# Side-chain changes in a nanobody against a PAS domain-containing protein

A phenylalanine on a β-strand marks the site considered here, on a PAS domain-containing protein from Azospirillaceae. The site also includes strand aspartates and a helix bearing methionine, leucine and lysine.

Target sequence: MTSSQARPQTLVGTQVAGRDQAGSLVFDATCVAPLLGLKPEVFMEELKRGMVYQVHELGMEEDSGRTRVTFRYRARQSVLIVDALGFALHVG

Starting nanobody (VHH): ELQLVESGGGLVQAGGSLTVSCAASGDTSDVNGMGWSRQAPGKERELVAEIKRDGSTTYADTVKGRFTISRDNAKNTLYLQMNSLKPEDTAMYYCAAIQKVGGVKIYYHWGQGTQVTVSG

Predicted structure:
């Protein structure tokens, strides 16, 4: 089914992150916060409190310059796959 | 609550210089760094300069050698000195808080930005 699951990913095809000088992904809070049901300012506050966090996926290897990143908040999570330029390929 | 207000933008000729400022109020103790980002119409958002809590700085290759970020802790003010400006530097400039989370960084700008326009 090639269905509506691809459509909830309105970020797919847009730039959600950049990279710094060291190659680390730098995400725009305005893109990520809504995925966890948060406004950006609340998202940044919950990050400072340690309530929003990033899950490092052990044993995962990057494929073709792609990076998988998972953010969690309470019972919610969102998985993003981004390309080398920081464009979203998948949002789940 | 952290608040950031940008100022100092304007129109400048190519080759000229300009300093933009960011007045910070509230608690900055919990962020890993402060920085300047920019975005021009139709362009990618770009983090051009970062100054970390320990005072170390990093710059995007597009501005390295021309831009200098600095901070006055007594005034809680962040500066970006821009020299040898090019038309390509035309953008809205935003002061941003930068937070490291696991293996990635998150940035967010609270202010409306300050416009820098470089004409030839």
């Amino acid at each position: 089914m090639t269905s509506s699951q691809a459509r909830p990913q309105t970020l797919v095809g847009t730039q959600v992150a950049g990279r710094d000088q060291a190659g680390s992904l730098v995400f725009d809070a305005t893109c990520v916060a809504p995925l966890l049901g948060l406004k950006p300012e609340v998202f940044m506050e919950e990050l400072k409190r340690g309530m929003v966090y990033q899950v490092h996926e052990l044993g995962m290897e990057e494929d073709s310059g792609r990076t998988r990143v998972t953010f969690r908040y309470r019972a919610r999570q969102s998985v993003l796959i981004v390309d080398a330029l920081g464009f979203a390929l998948h949002v789940g | 609550e952290l608040q950031l207000v940008e100022s100092g933008g304007g129109l400048v000729q190519a080759g000229g210089s300009l300093t933009v400022s960011c007045a910070a109020s509230g608690d900055t103790s919990d962020v890993n760094g402060m920085g300047w980002s920019r975005q021009a119409p139709g362009k990618e958002r770009e983090l051009v300069a970062e100054i970390k809590r320990d005072g170390s700085t990093t710059y995007a290759d597009t501005v390295k050698g021309r831009f200098t970020i600095s901070r006055d802790n007594a005034k809680n003010t962040l500066y970006l000195q821009m020299n040898s400006l090019k038309p390509e530097d035309t953008a809205m400039y935003y002061c941003a808080a930068i937070q490291k989370v696991g293996g990635v960084k998150i940035y967010y700008h609270w202010g409306q930005g300050t416009q820098v326009t470089v004409s030839g």

Numbering runs sequentially along each chain and follows no antibody scheme. All structures and outcomes are computed predictions, untested by experiment. Each variant is built on the best design so far, called the reference, and compared with it.

## D30P

The binder's Asp30, in CDR1, rests against target Lys48. How does D30P affect the design?

It probably underperforms the starting reference by a wide margin. No reliable bound arrangement emerges, and the change is dropped. Proline restricts the backbone and removes an amide hydrogen, so a distorted CDR1 may be the cause.

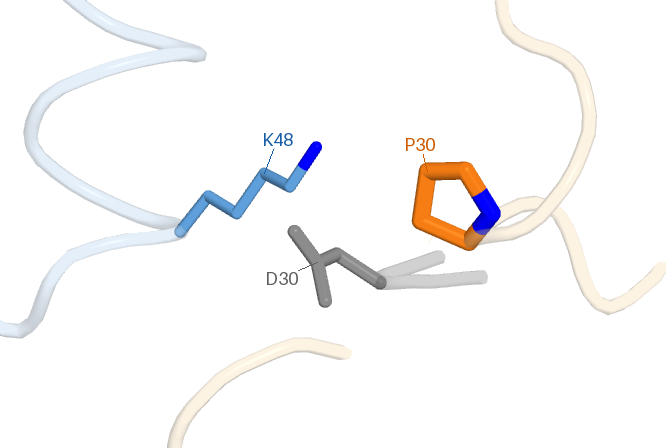
D30P beside target Lys48, with the old side chain gray, the new one orange and target residues blue. In every panel, a dashed line is a polar contact in that particular model; the discussion ignores those that don't recur across predictions.

## G103L

In the binder's CDR3, Gly103 hydrogen-bonds through its backbone to target Gln54. Is the target expected to be bound less tightly after G103L?

No, it is predicted to be bound much more tightly. Leu103 keeps the hydrogen bond and reaches target Met60, while framework Glu44 leaves target Gln15. The added nonpolar contact may explain the gain in this setting. This variant becomes the reference.

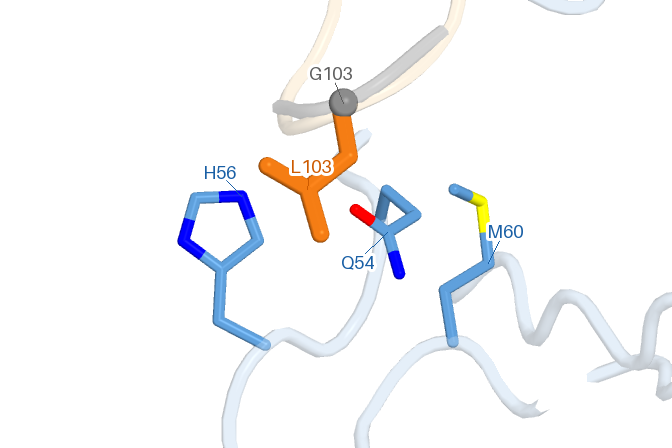
G103L with target Gln54, His56 and Met60.

## G102R

The binder's neighbouring Gly102 only grazes target Gln54 and His56. Is the G102R variant predicted to bind worse?

Yes, far worse in the prediction, which cannot place the binder with confidence. The loop may need glycine's flexibility here, or lack room for arginine. Gly102 stays.

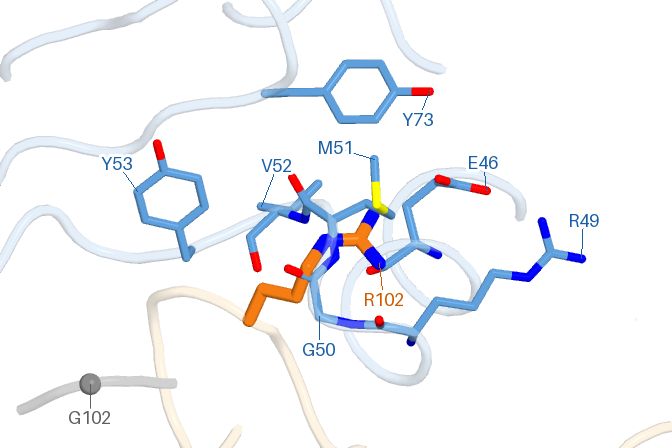
G102R laid onto the reference pose, near target Glu46, Arg49, Met51 and Tyr53.

## Q99L

Gln99 of CDR3 lies against Leu47 on the target helix. Does Q99L reduce the computed affinity?

Yes, predicted affinity decreases, so glutamine is kept. Leu99 touches target Met44, Leu47 and Lys48, and binder Ile106 and Trp110 gain contact with target Phe27 and Met44, respectively. These added contacts do not explain the loss.

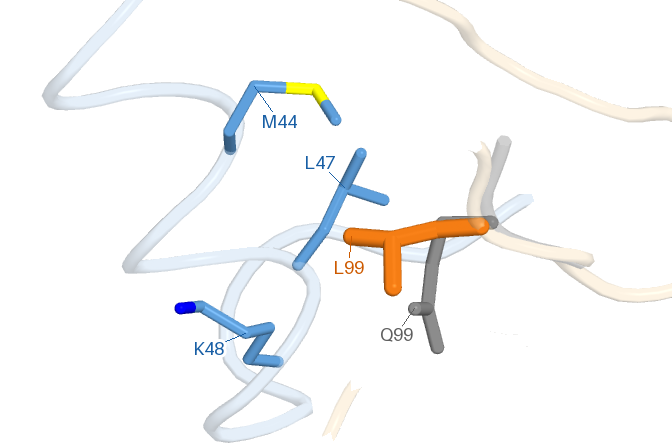
Q99L with target Met44, Leu47 and Lys48.

## Y108G

Tyr108 of CDR3 covers target Ala29, Thr30, Pro40, Glu41 and Met44, and hydrogen-bonds to Glu41. Does Y108G weaken modelled binding?

Yes, it is predicted to weaken it greatly, and the change is set aside. Gly108 hardly reaches target Ala29, and binder Leu103 loses its bond to target Gln54. Removing the side chain altogether probably costs packing and loosens the backbone.

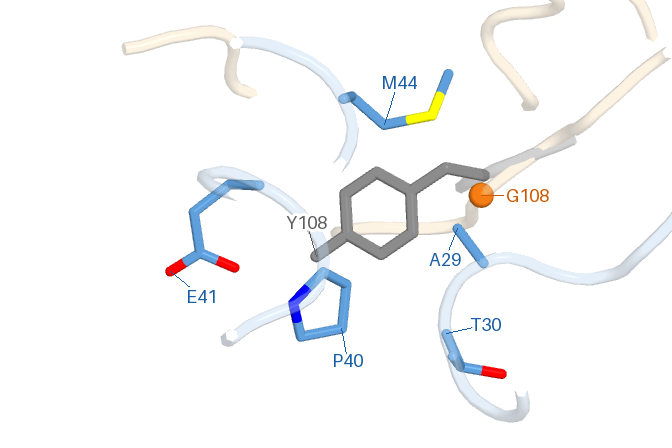
Y108G with target Ala29, Thr30, Pro40, Glu41 and Met44.

## Y107L

Tyr107 of CDR3 pairs its backbone with those of target Phe27 and Ala29, as in a β-sheet. With Y107L present, would a poorer binder be expected?

Yes, a much poorer one is predicted, with no dependable placement on the target. Leucine could make the same backbone bonds, which suggests that the aromatic ring helps seat this segment. The reference is unchanged.

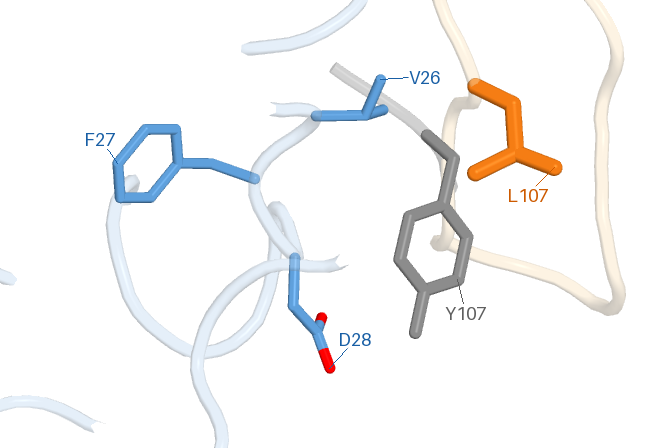
Y107L with target Val26, Phe27 and Asp28.

## V104L

Val104 of CDR3 nestles among target Leu25, Phe27, Val69 and Phe71. How does V104L compare with the reference?

It probably falls far short, so valine remains. Leu104 touches target Phe27, Gln54 and Phe71, but backbone bonds disappear between binder Leu103 and target Gln54, and between binder Lys105 and target Leu25. The longer side chain seems to push its neighbours out of line.

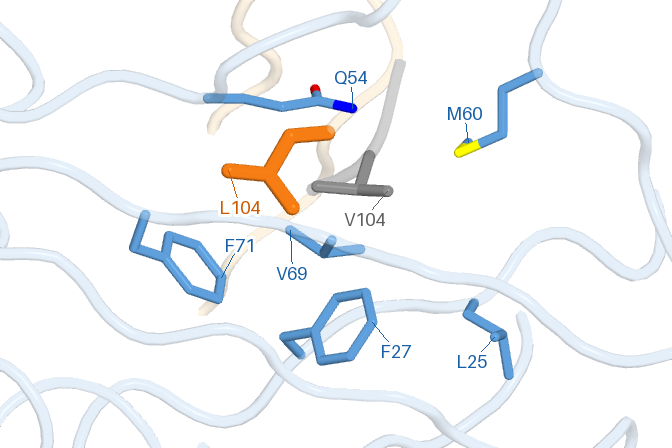
V104L with target Leu25, Phe27, Gln54, Val69 and Phe71.

## Y108P

The binder's Tyr108 spans the target from Ala29 and Thr30 to Pro40, Glu41 and Met44. Will the modelled grip be less tight after Y108P?

Yes, it is predicted to be far looser. No convincing complex forms, and the change is discarded. Proline probably bends the backbone just beside binder Tyr107, where CDR3 pairs with the target strand.

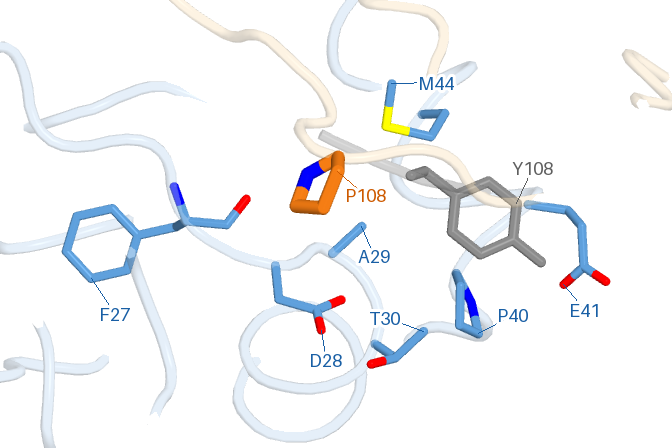
Y108P laid onto the reference pose, near target Phe27, Ala29, Glu41 and Met44.

## V104G

Binder Val104 sits on the nonpolar patch of target Leu25, Phe27, Val69 and Phe71. Is the V104G variant expected to bind worse?

Yes, predicted binding is much worse, and the binder's position becomes uncertain. Glycine likely leaves the patch uncovered and the chain too mobile. Together with V104L, this points to a need for valine's compact, β-branched shape, which is retained.

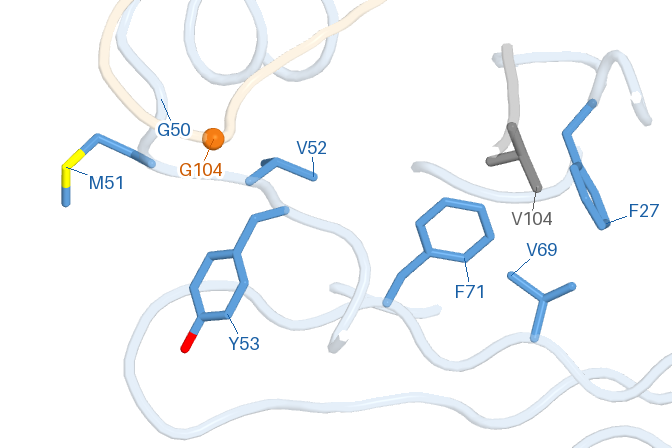
V104G laid onto the reference pose, near target Phe27, Tyr53, Val69 and Phe71.

## I106F

Ile106 of CDR3 points between the target's strands and helix, touching Ala29, Phe43, Leu47 and Phe71. Does I106F reduce predicted affinity?

No, computed affinity increases. Phe106 keeps those partners and adds target Phe27 and Met44, while binder Gln99 shifts from target Leu47 to Met44 and Lys48. A phenyl ring plausibly fills this aromatic-lined pocket more completely. The new reference carries G103L/I106F.

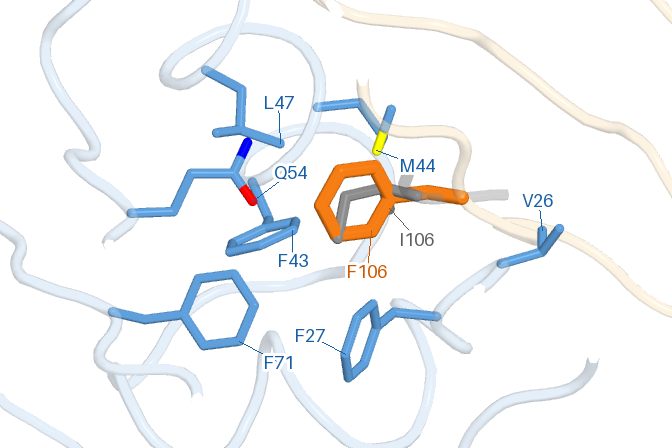
I106F with target Phe27, Phe43, Met44, Leu47 and Phe71.

## V101S/K105Y/Y108P

In CDR3, Val101 touches target Leu47 and Lys48, and Tyr108 now touches target Met44. Binder Lys105 forms a salt bridge with target Asp20, lies on Val26 and pairs its backbone with Phe27. Does V101S/K105Y/Y108P weaken computed binding?

Yes, a severe weakening is predicted, with no trustworthy complex, and the variant is dropped. Proline was already damaging alone in an earlier reference, but lost nonpolar contact and a lost charge pair may also contribute.

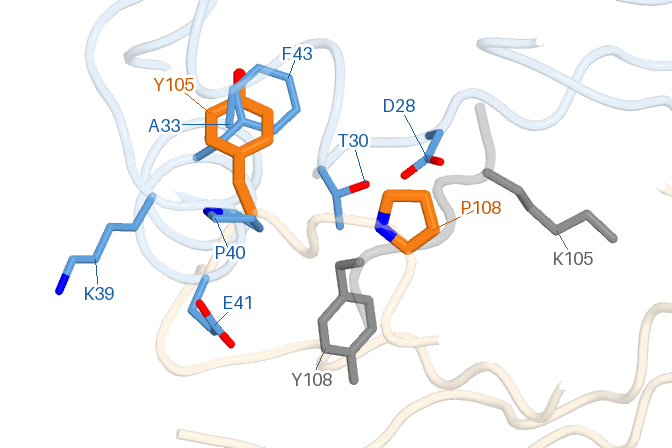
K105Y and Y108P laid onto the reference pose, near target Asp28, Thr30, Pro40 and Glu41.

## F106L

Binder Phe106 occupies the pocket of target Phe27, Ala29, Phe43, Met44, Leu47 and Phe71. Would F106L be expected to make a poorer binder?

Yes, a far poorer one in the prediction. The nanobody docks differently, with Leu106 against target Ala29, Pro40, Glu41 and Met44. Since isoleucine holds the pocket at the same size, shape appears to matter as well as hydrophobicity. Phe106 stays.

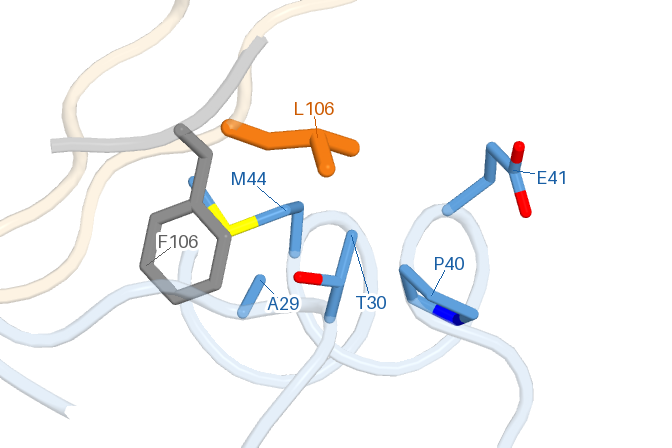
F106L with the earlier binder laid onto the new pose, near target Ala29, Pro40, Glu41 and Met44.

## Q99E/V101A/K105Y

Binder Gln99 and Val101 together cover target Met44, Leu47 and Lys48, while binder Lys105 engages target Asp20, Val26 and Phe27. How does Q99E/V101A/K105Y fare against the reference?

It probably does far worse and is not kept. Its docking is too uncertain to interpret. Less packing on the helix, a new negative charge and removal of the salt bridge are all possible causes that this variant cannot separate.

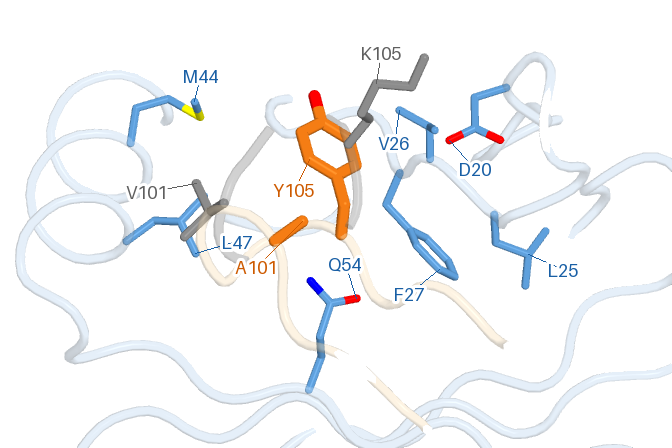
K105Y and V101A with target Asp20, Val26, Phe27 and Leu47.

## F106W

The binder's Phe106 is enclosed by target Phe27, Ala29, Phe43, Met44, Leu47 and Phe71. Is the target predicted to be held less tightly after F106W?

Yes, much less tightly in the model, so the reference stands. Trp106 adds target Asp28 and Val32, but binder Val104, Lys105 and Tyr107 lose packing against target Gln54, Asp20 and Asp28, respectively. In this version of CDR3, the larger ring may fit at its neighbours' expense.

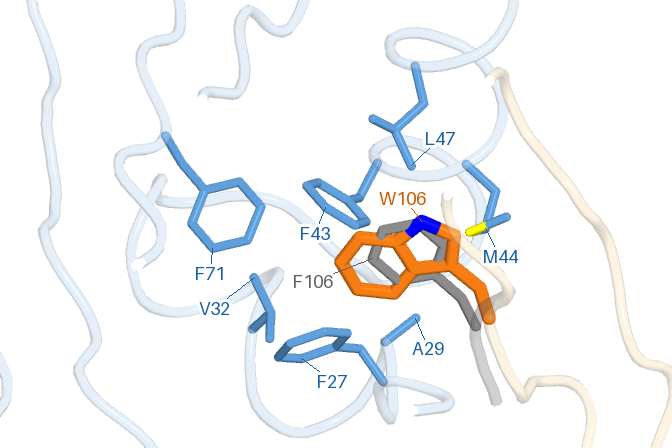
F106W with target Phe27, Val32, Phe43, Leu47 and Phe71.

## Q99Y

Binder Gln99 leans on target Met44 and Lys48. Is the Q99Y variant going to bind worse in the model?

Yes, predicted binding is far worse, and the change is left behind. Tyr99 keeps only target Met44, and binder Lys105 and Trp110 lose packing on target Asp20 and Asp28, although other contacts appear. As leucine also fares poorly, this position may prefer a slender polar side chain.

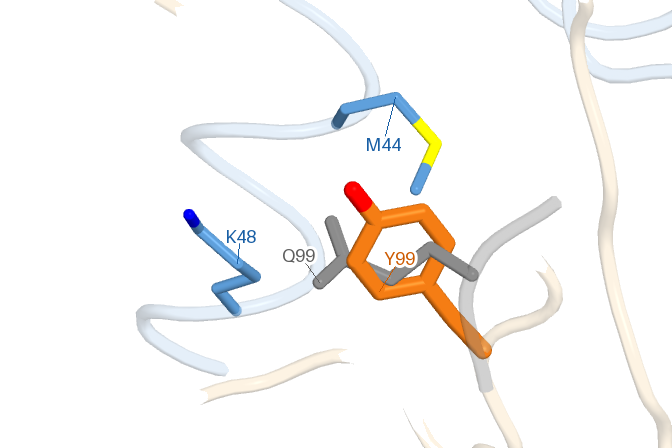
Q99Y with target Met44 and Lys48.

## L103G/Y107F/Y108S

In the current reference, binder Leu103 has no consistent target contact. Binder Tyr107 lies over target Val26 and Asp28 while pairing with Phe27 and Ala29, and binder Tyr108 touches target Met44. Does L103G/Y107F/Y108S reduce predicted affinity?

No, modelled affinity rises, and this variant becomes the reference. Phe107 and Ser108 preserve their predecessors' contacts, and Gly103 likewise has no steady partner, so the trimmed atoms seem dispensable here. Binder Glu1 and Asp30 gain contact with target Glu41 and Lys48, while some CDR3 packing is lost. The contacts offer no clear reason for the gain, and no single change can take the credit.

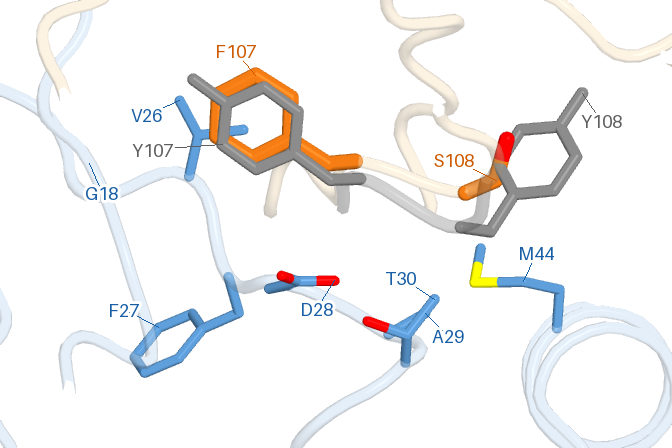
Y107F and Y108S with target Val26, Phe27, Asp28, Ala29 and Met44.

## D30Y

Binder Asp30 now forms a salt bridge with target Lys48. Does D30Y weaken modelled binding?

No, predicted binding looks about the same, and the reference keeps aspartate. Tyr30 only brushes target Lys48, so the salt bridge seems to contribute little. That supports reading D30P as a backbone problem.

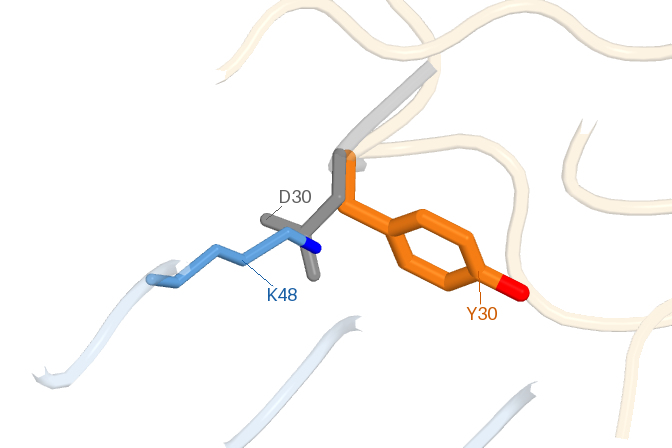
D30Y with target Lys48.

## F106W alongside Gly103, Phe107 and Ser108

Binder Phe106 now contacts target Phe27, Phe43, Met44, Leu47, Gln54 and Phe71. If F106W were present in this reference, would a poorer binder be expected?

No, it is predicted to be about as good, and phenylalanine is retained. Trp106 reaches the same target residues as in the earlier tryptophan variant, while binder Val101 and Val104 let go of target Gln54. The altered loop may accommodate the bulk more easily, though the contacts do not show how.

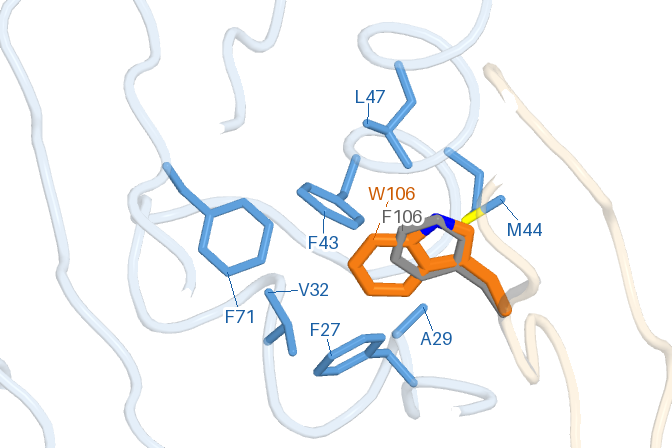
F106W with target Phe27, Ala29, Val32, Phe43 and Met44.

## E50N/V101Y/F106Y

Glu50 of CDR2 sits near the like-charged target Asp20. Binder Val101 touches target Leu47 and Lys48 and bonds through its backbone to Gln54, while binder Phe106 fills the pocket beside target Phe27. How does E50N/V101Y/F106Y compare with the reference?

It probably underperforms badly, yields no credible complex and is not adopted. Any relief of charge repulsion may be outweighed by a buried hydroxyl at 106 or crowding at 101, but none of these changes is tested alone.

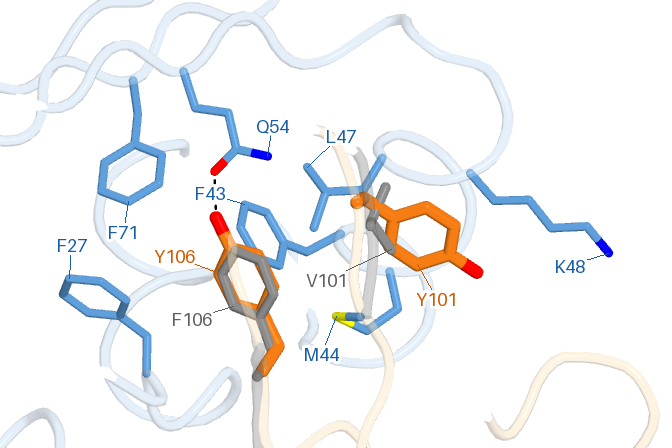
F106Y and V101Y with target Phe27, Phe43, Leu47, Lys48 and Phe71.

## What does this target want from a binder?

The best design overall is the L103G/Y107F/Y108S variant, predicted to bind far better than the start. With position 103 back to glycine, its net changes are I106F/Y107F/Y108S.

Its sequence: ELQLVESGGGLVQAGGSLTVSCAASGDTSDVNGMGWSRQAPGKERELVAEIKRDGSTTYADTVKGRFTISRDNAKNTLYLQMNSLKPEDTAMYYCAAIQKVGGVKFFSHWGQGTQVTVSG

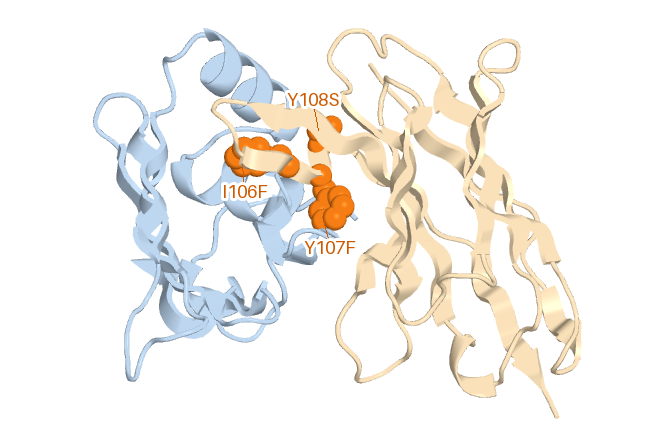
The whole final complex, with the target pale blue, the binder pale orange and side chains that differ from the start as orange spheres.

The predictions favor a CDR3 that pairs its backbone with target Phe27 and Ala29 and sets a phenylalanine, at 106, into the pocket lined by target Phe27, Phe43, Met44, Leu47 and Phe71. Isoleucine does less well there and leucine far less well, while tryptophan at best matches phenylalanine, depending on its neighbours.

Around that anchor, they favor a compact valine at binder position 104 and an aromatic ring at 107, over target Val26 and Asp28. Glutamine suits 99 better than leucine or tyrosine. Binder Val101 against the helix and Lys105 opposite target Asp20 look worth keeping, although both are changed only in combinations.

Other binder positions allow more freedom. Serine can serve at 108, tyrosine is tolerated at 30, and leucine at 103 helps in one setting yet is absent from the best design. The predictions argue against proline at 30 or 108, glycine at 104 or 108, and arginine in place of Gly102, all of which may disturb the shape of the binding loops.